Mutating a nanobody against the core-binding domain of XerD

The target is the core-binding domain of the tyrosine recombinase XerD from Chlorobaculum tepidum.

Target sequence: EPWRKTLETFLNYLTLERNFSGNTRASYLNDLGRYLAWLHECGVKPEEAAPGDIRKFIQELHEIGLEASSIARNISAIRSFHKFLL

Starting nanobody, numbered sequentially along the chain: EVQLVESGGGLVQPGGSLRLSCAASGFTFIQYAMSWVRQAPGKGLEWIGRIWGSLPPKYNPSLKSLVTISRDNSKNTLYLQMNSLRAEDTATYYCARAPPYFTGTSISELDYWGQGTTVTVSS

Here is the predicted structure of the unmutated complex.
């Protein structure tokens, strides 16, 4: 997965800076990993993702039936990840 | 506990059709990639295809014309529709789960497997 190294770097950063537990790290990996895998399947590089690409992913989460609280958690994680990339 | 239970196998005549089901429990089904894999008698594992989210399924190119993978997220059920079955499609068919971020075709990334259901294509 071409995005895997970047995601691992971000998760390692969060672990060191915020003392994340293994369970929290695993949850972030699953949520952000799904987002980044979805971008990859759509031909979008993470550093080139536009707001429209993120909105499409949120639509995908609604379409597959994720609960509102889970979608909100995904949005927060995606925002944090993109802030890290800047 | 993660459980995957396949059903729908049996004896079918050449040229026939069959739909296999895989009932999933113990995890949030909609968030995971799901795959079908088969093993003919005396042969190794052969990846059939996978479904991930709402995106189109990916298939083993050699089987693409014979199979259709679908899922019903409201029933936590994965399906494999097989058409124009041949004797060489005789095998045990397994459903398997991959992590949410895995969209590839490698069998080595499948973390939970069902017990399998046997399909025999014979006159």

Every structure and binding outcome described here is a computational prediction, not a measurement.

1. Q: In the starting nanobody, our baseline, Ser54 of CDR2 hydrogen-bonds to target Glu60 through backbone and side chain and touches Glu63. What happens if we mutate Ser54 to Arg? A: The mutant comes out far behind in the prediction, and the baseline stands. The model cannot place it reliably, so no contacts explain the result. Arginine may fit poorly where a short hydroxyl side chain sits, despite the acidic neighbours.

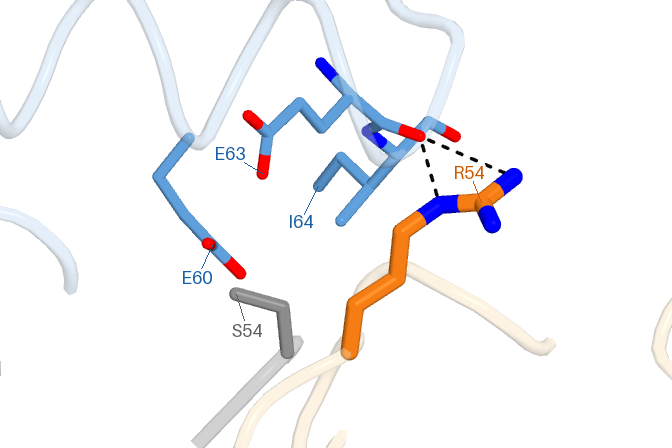
Ser54 to Arg beside target Glu60, Glu63 and Ile64, with the old side chain gray, the new one orange and target residues blue. Here and below, any dashes link polar atoms that lie close in one sampled model; the discussion ignores those that don't recur across predictions.

2. Q: Ile30 in CDR1 touches target Gly65 and Leu66, Trp52 in CDR2 lies against target Arg34, Ala37 and Trp38, and Pro100 in CDR3 meets target Asn30. What do Ile30 to Ser, Trp52 to Phe and Pro100 to Phe do together? A: They are predicted to be harmless but offer no gain, so none is kept. Ser30 hydrogen-bonds to the backbone of target Ile64, Phe52 loses Ala37, and Phe100 contacts target Arg34 and Leu66, with a backbone hydrogen bond to the arginine. Gains and losses may cancel.

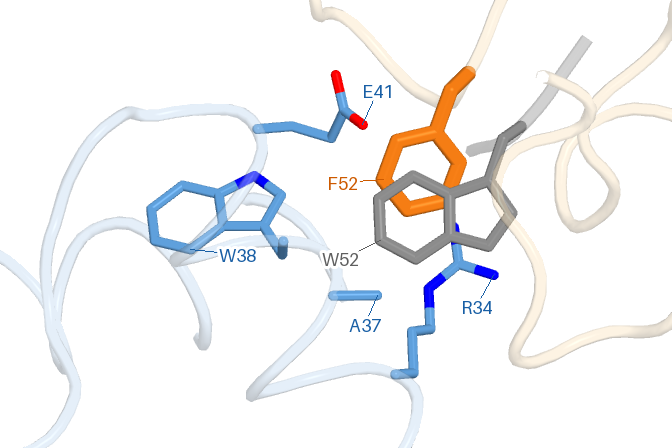
Trp52 to Phe beside target Arg34, Ala37, Trp38 and Glu41.

3. Q: In CDR2, Leu55 rests against target Trp38 and Glu41, and Lys58 forms a salt bridge with that glutamate. How do Leu55 to Tyr and Lys58 to His fare? A: The modelled interface deteriorates sharply, and both are dropped. No dependable binding arrangement emerges. Histidine, shorter and mostly uncharged, would probably lose the salt bridge, but its effect cannot be separated from the tyrosine's.

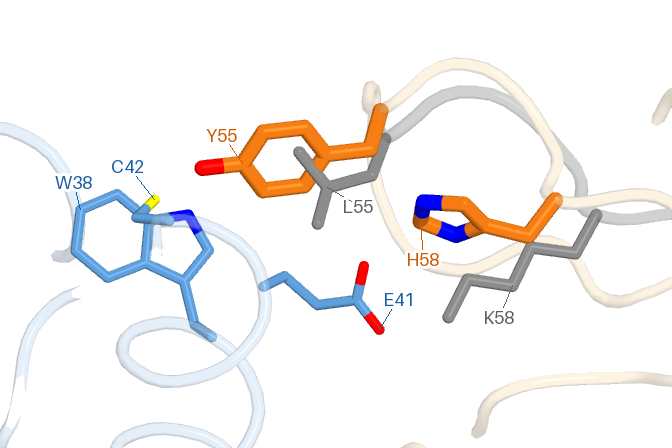
Leu55 to Tyr and Lys58 to His near target Trp38, Glu41 and Cys42.

4. Q: The binder's Trp52 and Leu55 both contact target Trp38, while Thr105 in CDR3 has no consistent partner. What follows from Trp52 to Phe, Leu55 to Ile and Thr105 to Ser? A: This mutant is much less likely to bind, by the model, and is set aside. Its placement is uncertain. Each mutation is conservative, but shrinking a ring while changing its neighbour's branching may loosen their shared fit against the target helix.

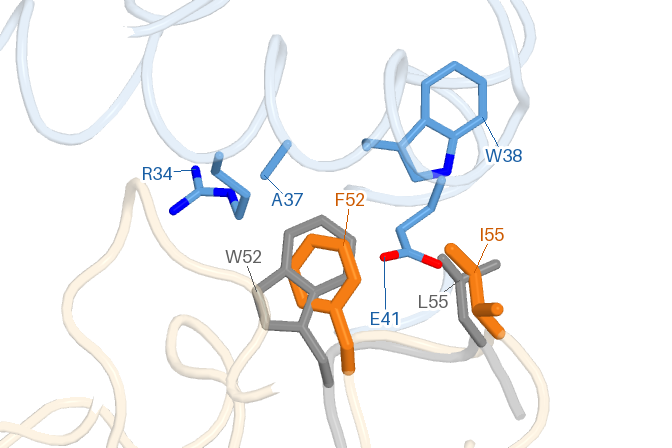
Trp52 to Phe and Leu55 to Ile with target Arg34, Ala37, Trp38 and Glu41.

5. Q: Gly53 in CDR2 grazes target Glu60 and Ile64, between Trp52 on target Trp38 and Ser54 on Glu60. What about Trp52 to Val, Gly53 to Trp and Ser54 to Asn? A: The combination is predicted to diminish binding greatly, and the baseline stays. With no trustworthy complex to inspect, we can only suspect that tryptophan crowds the glycine's space or that valine covers too little surface.

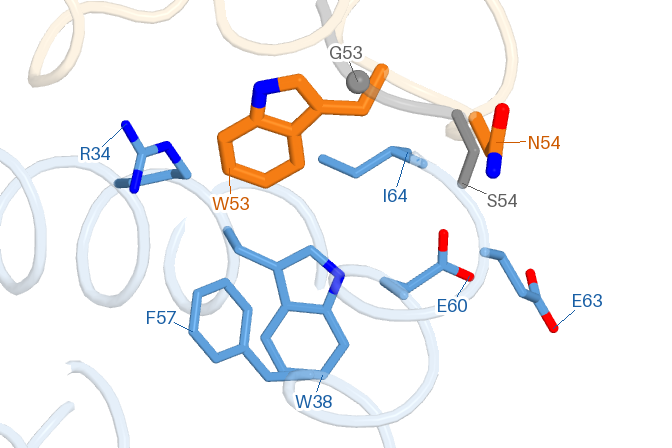
Gly53 to Trp and Ser54 to Asn among target Arg34, Trp38, Phe57, Glu60, Glu63 and Ile64.

6. Q: The binder's Ser54 offers its hydroxyl to target Glu60. What does Ser54 to Thr do alone? A: It comes out about level in the prediction, so serine stays. Thr54 preserves the hydrogen bonding and lies against Glu60. CDR3 gains contacts with target Arg4, while Trp52 loses target Arg34. The site seems to accept an extra methyl group when the hydroxyl remains.

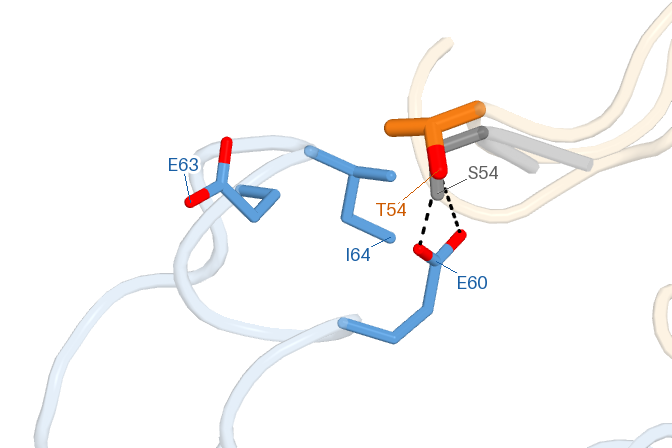
Ser54 to Thr beside target Glu60, Glu63 and Ile64.

7. Q: The binder's Ile30 touches the target loop at Gly65 and Leu66, while Trp52 and Leu55 meet target Trp38. What comes of Ile30 to Trp, Trp52 to Asp and Leu55 to Arg? A: They are predicted to be very harmful and are discarded. The model finds no convincing way to seat this mutant. Charged groups are costly to bury against an aromatic surface, which may matter here, as may the bulk at position 30.

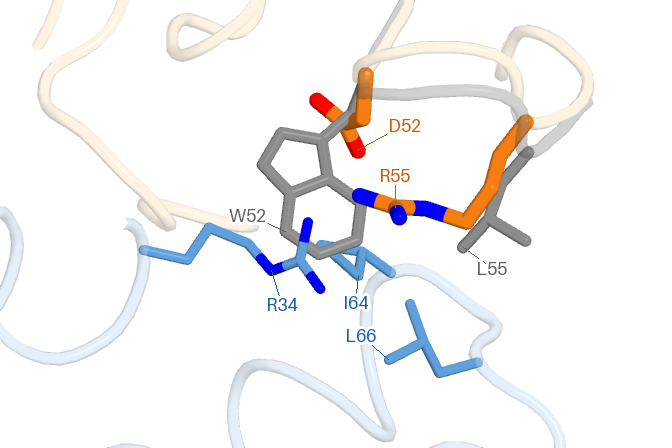
Leu55 to Arg and Trp52 to Asp, with the old binder overlaid on the new pose and target Arg34, Ile64 and Leu66 drawn.

8. Q: With the binder's Ile30 against target Gly65 and Leu66, and its Pro100 against target Asn30, what should we expect from Ile30 to Leu and Pro100 to Thr? A: The mutant comes out slightly ahead in the prediction and becomes the baseline. Leu30 and its neighbour Gln31 now touch target Ile64, Thr100 hydrogen-bonds to Asn30, and binder Arg50 gains a salt bridge with target Glu41. Lost contacts with target Trp3 and Glu63, and between Trp52 and Arg34, may keep the gain small. Neither mutation can take sole credit.

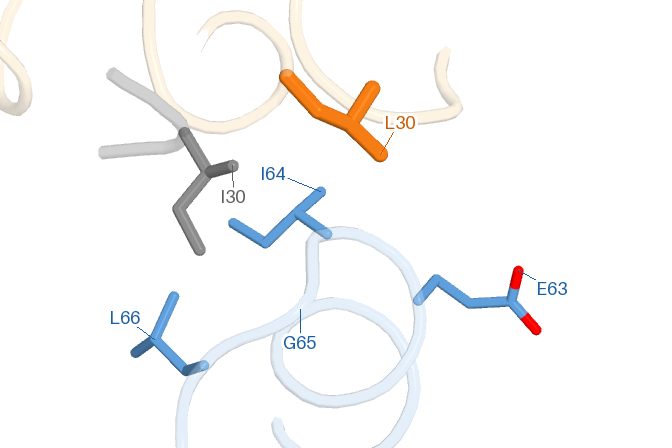
Ile30 to Leu beside target Glu63, Ile64, Gly65 and Leu66.

9. Q: In CDR2, Arg50 now pairs with target Glu41, and Trp52 covers target Ala37, Trp38 and Glu41. Where do Arg50 to Lys and Trp52 to His take us? A: The modelled interface deteriorates, and neither is kept. Lys50 retains the salt bridge, but His52 only brushes target Glu41 and Glu60, and several CDR3 contacts rearrange. Losing the broad tryptophan ring is the likelier cause, though it is not tested alone.

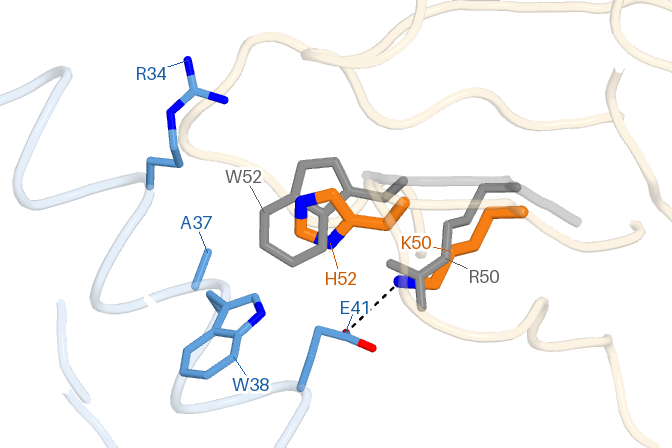
Trp52 to His and Arg50 to Lys with target Arg34, Ala37, Trp38 and Glu41.

10. Q: Gln31 in CDR1 hydrogen-bonds to target Arg34 and the Ile64 backbone, Leu30 leans on Ile64, and Gly53 lies just within its reach. How do Leu30 to Tyr, Gln31 to Phe and Gly53 to His perform? A: By the model, this mutant is far less likely to bind, so the baseline holds. Its position is too uncertain to read contacts from. Three added rings may crowd the target surface, and phenylalanine lacks glutamine's hydrogen-bonding amide.

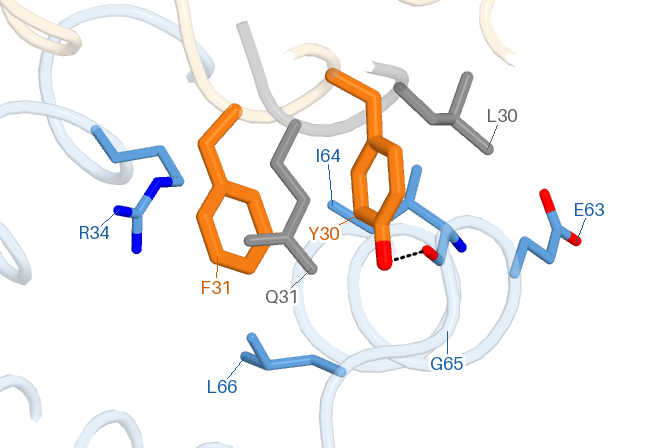
Gln31 to Phe and Leu30 to Tyr near target Arg34, Glu63, Ile64, Gly65 and Leu66.

11. Q: The binder's Ser54 hydrogen-bonds to target Glu60, its Leu55 touches target Trp38 and Glu41, and its Thr100 hydrogen-bonds to target Asn30. What is the effect of Ser54 to Thr, Leu55 to Phe and Thr100 to Tyr? A: They are predicted to boost binding greatly, and all three enter the baseline. Thr54 keeps the hydrogen bonds while nestling against target Glu60 and Glu63. Phe55 retains leucine's partners and adds target Cys42. Tyr100 lies along target Asn30 and Arg34, with a backbone hydrogen bond to the latter, which Trp52 also regains. Since Thr54 alone is neutral in mutant 6, wider coverage by the rings plausibly drives the gain, although the background differs.

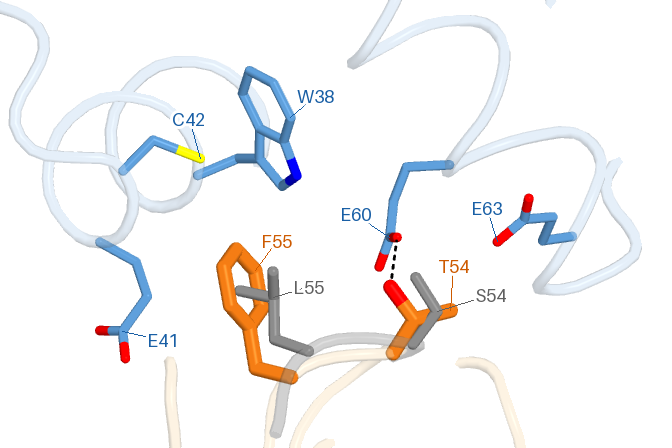
Leu55 to Phe and Ser54 to Thr with target Trp38, Glu41, Cys42, Glu60 and Glu63.

12. Q: Thr54 in CDR2 now hydrogen-bonds to target Glu60 and touches Glu63. What does Thr54 to Arg do in this setting? A: It is predicted to be harmful, and threonine stays. Arg54 forms a salt bridge with Glu63 and still touches Glu60, but no longer hydrogen-bonds to it. In keeping with mutant 1, an opposite charge seems a poor substitute for those close-range bonds.

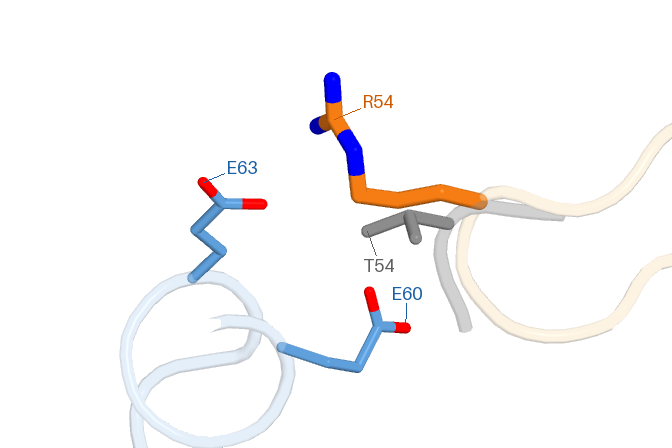
Thr54 to Arg beside target Glu60 and Glu63.

13. Q: The binder's Trp52 spans target Arg34, Ala37, Trp38 and Glu41. In CDR3, Tyr101 covers target Leu29, Asn30, Gly33 and Arg34, while Thr105 makes no lasting contact. What results from Trp52 to Phe, Tyr101 to Phe and Thr105 to Pro? A: The mutant falls far behind in the prediction and is dropped. The nanobody shifts: Phe52 keeps only Arg34 and Ala37, Phe101 moves to Ala37 and Glu41, and Gln31 releases target Ile64 and Leu66 as Leu30 finds new partners. The smaller ring, the missing hydroxyl or a proline-stiffened loop could each contribute.

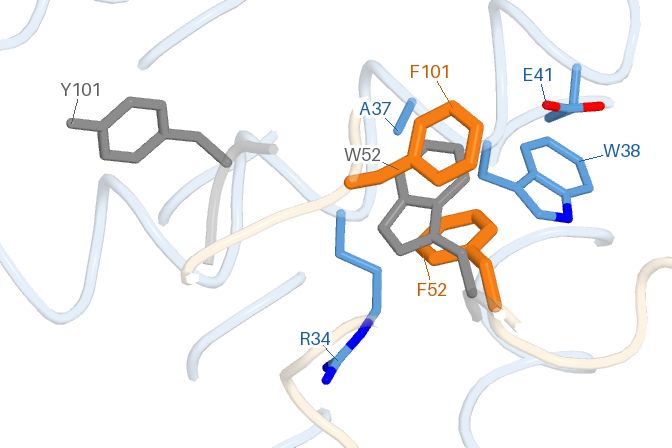
Tyr101 to Phe and Trp52 to Phe, with the old binder overlaid on the new pose and target Arg34, Ala37, Trp38 and Glu41 drawn.

14. Q: Phe29 in CDR1 has no regular contact with the target. What happens with Phe29 to Leu? A: The modelled interface improves slightly, and this mutant becomes the baseline. Leu29 has no regular partner either, so contacts do not explain the gain. It may subtly adjust the loop carrying Leu30 and Gln31.

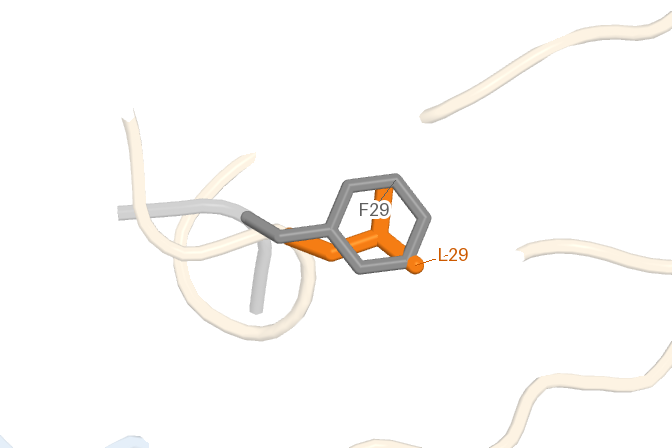
Phe29 to Leu, with no target residue near enough to draw.

The best design overall carries Phe29 to Leu, Ile30 to Leu, Ser54 to Thr, Leu55 to Phe and Pro100 to Tyr. It comes out far ahead of the start in the prediction, with a confidently modelled interface.

Final sequence: EVQLVESGGGLVQPGGSLRLSCAASGFTLLQYAMSWVRQAPGKGLEWIGRIWGTFPPKYNPSLKSLVTISRDNSKNTLYLQMNSLRAEDTATYYCARAPYYFTGTSISELDYWGQGTTVTVSS

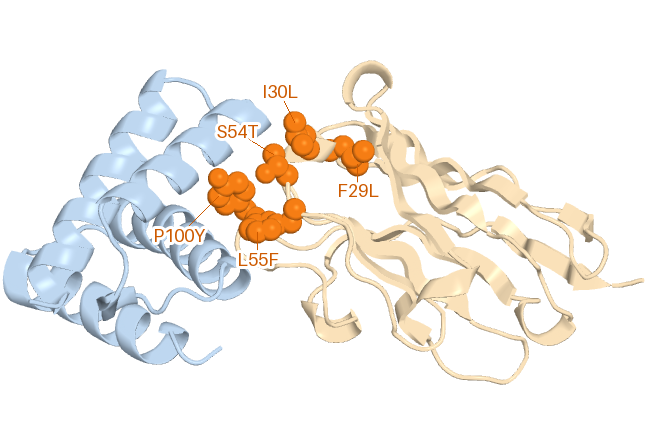
The whole final complex, with the target pale blue, the binder pale orange and side chains that differ from the start as orange spheres.

What, then, does this target want from a binder? The predictions favor aromatic coverage of the target's helical surface from Leu29 to Cys42, supplied by binder Trp52, Phe55, Tyr100 and Tyr101, with positive side chains at binder positions 50 and 58 pairing with target Glu41. They favor a small hydroxyl residue, serine or threonine, at position 54 to hydrogen-bond with target Glu60. In CDR1, they favor Leu30 against target Ile64, and Gln31 hydrogen-bonding to target Arg34 and the backbone of Ile64 and Gly65.

The clearest thing to avoid, by the model, is arginine at binder position 54. With less certainty, because these mutations come in groups, the predictions also argue against shrinking Trp52, putting charges at 52 or 55, enlarging Gly53, and replacing Gln31, Lys58 or Tyr101.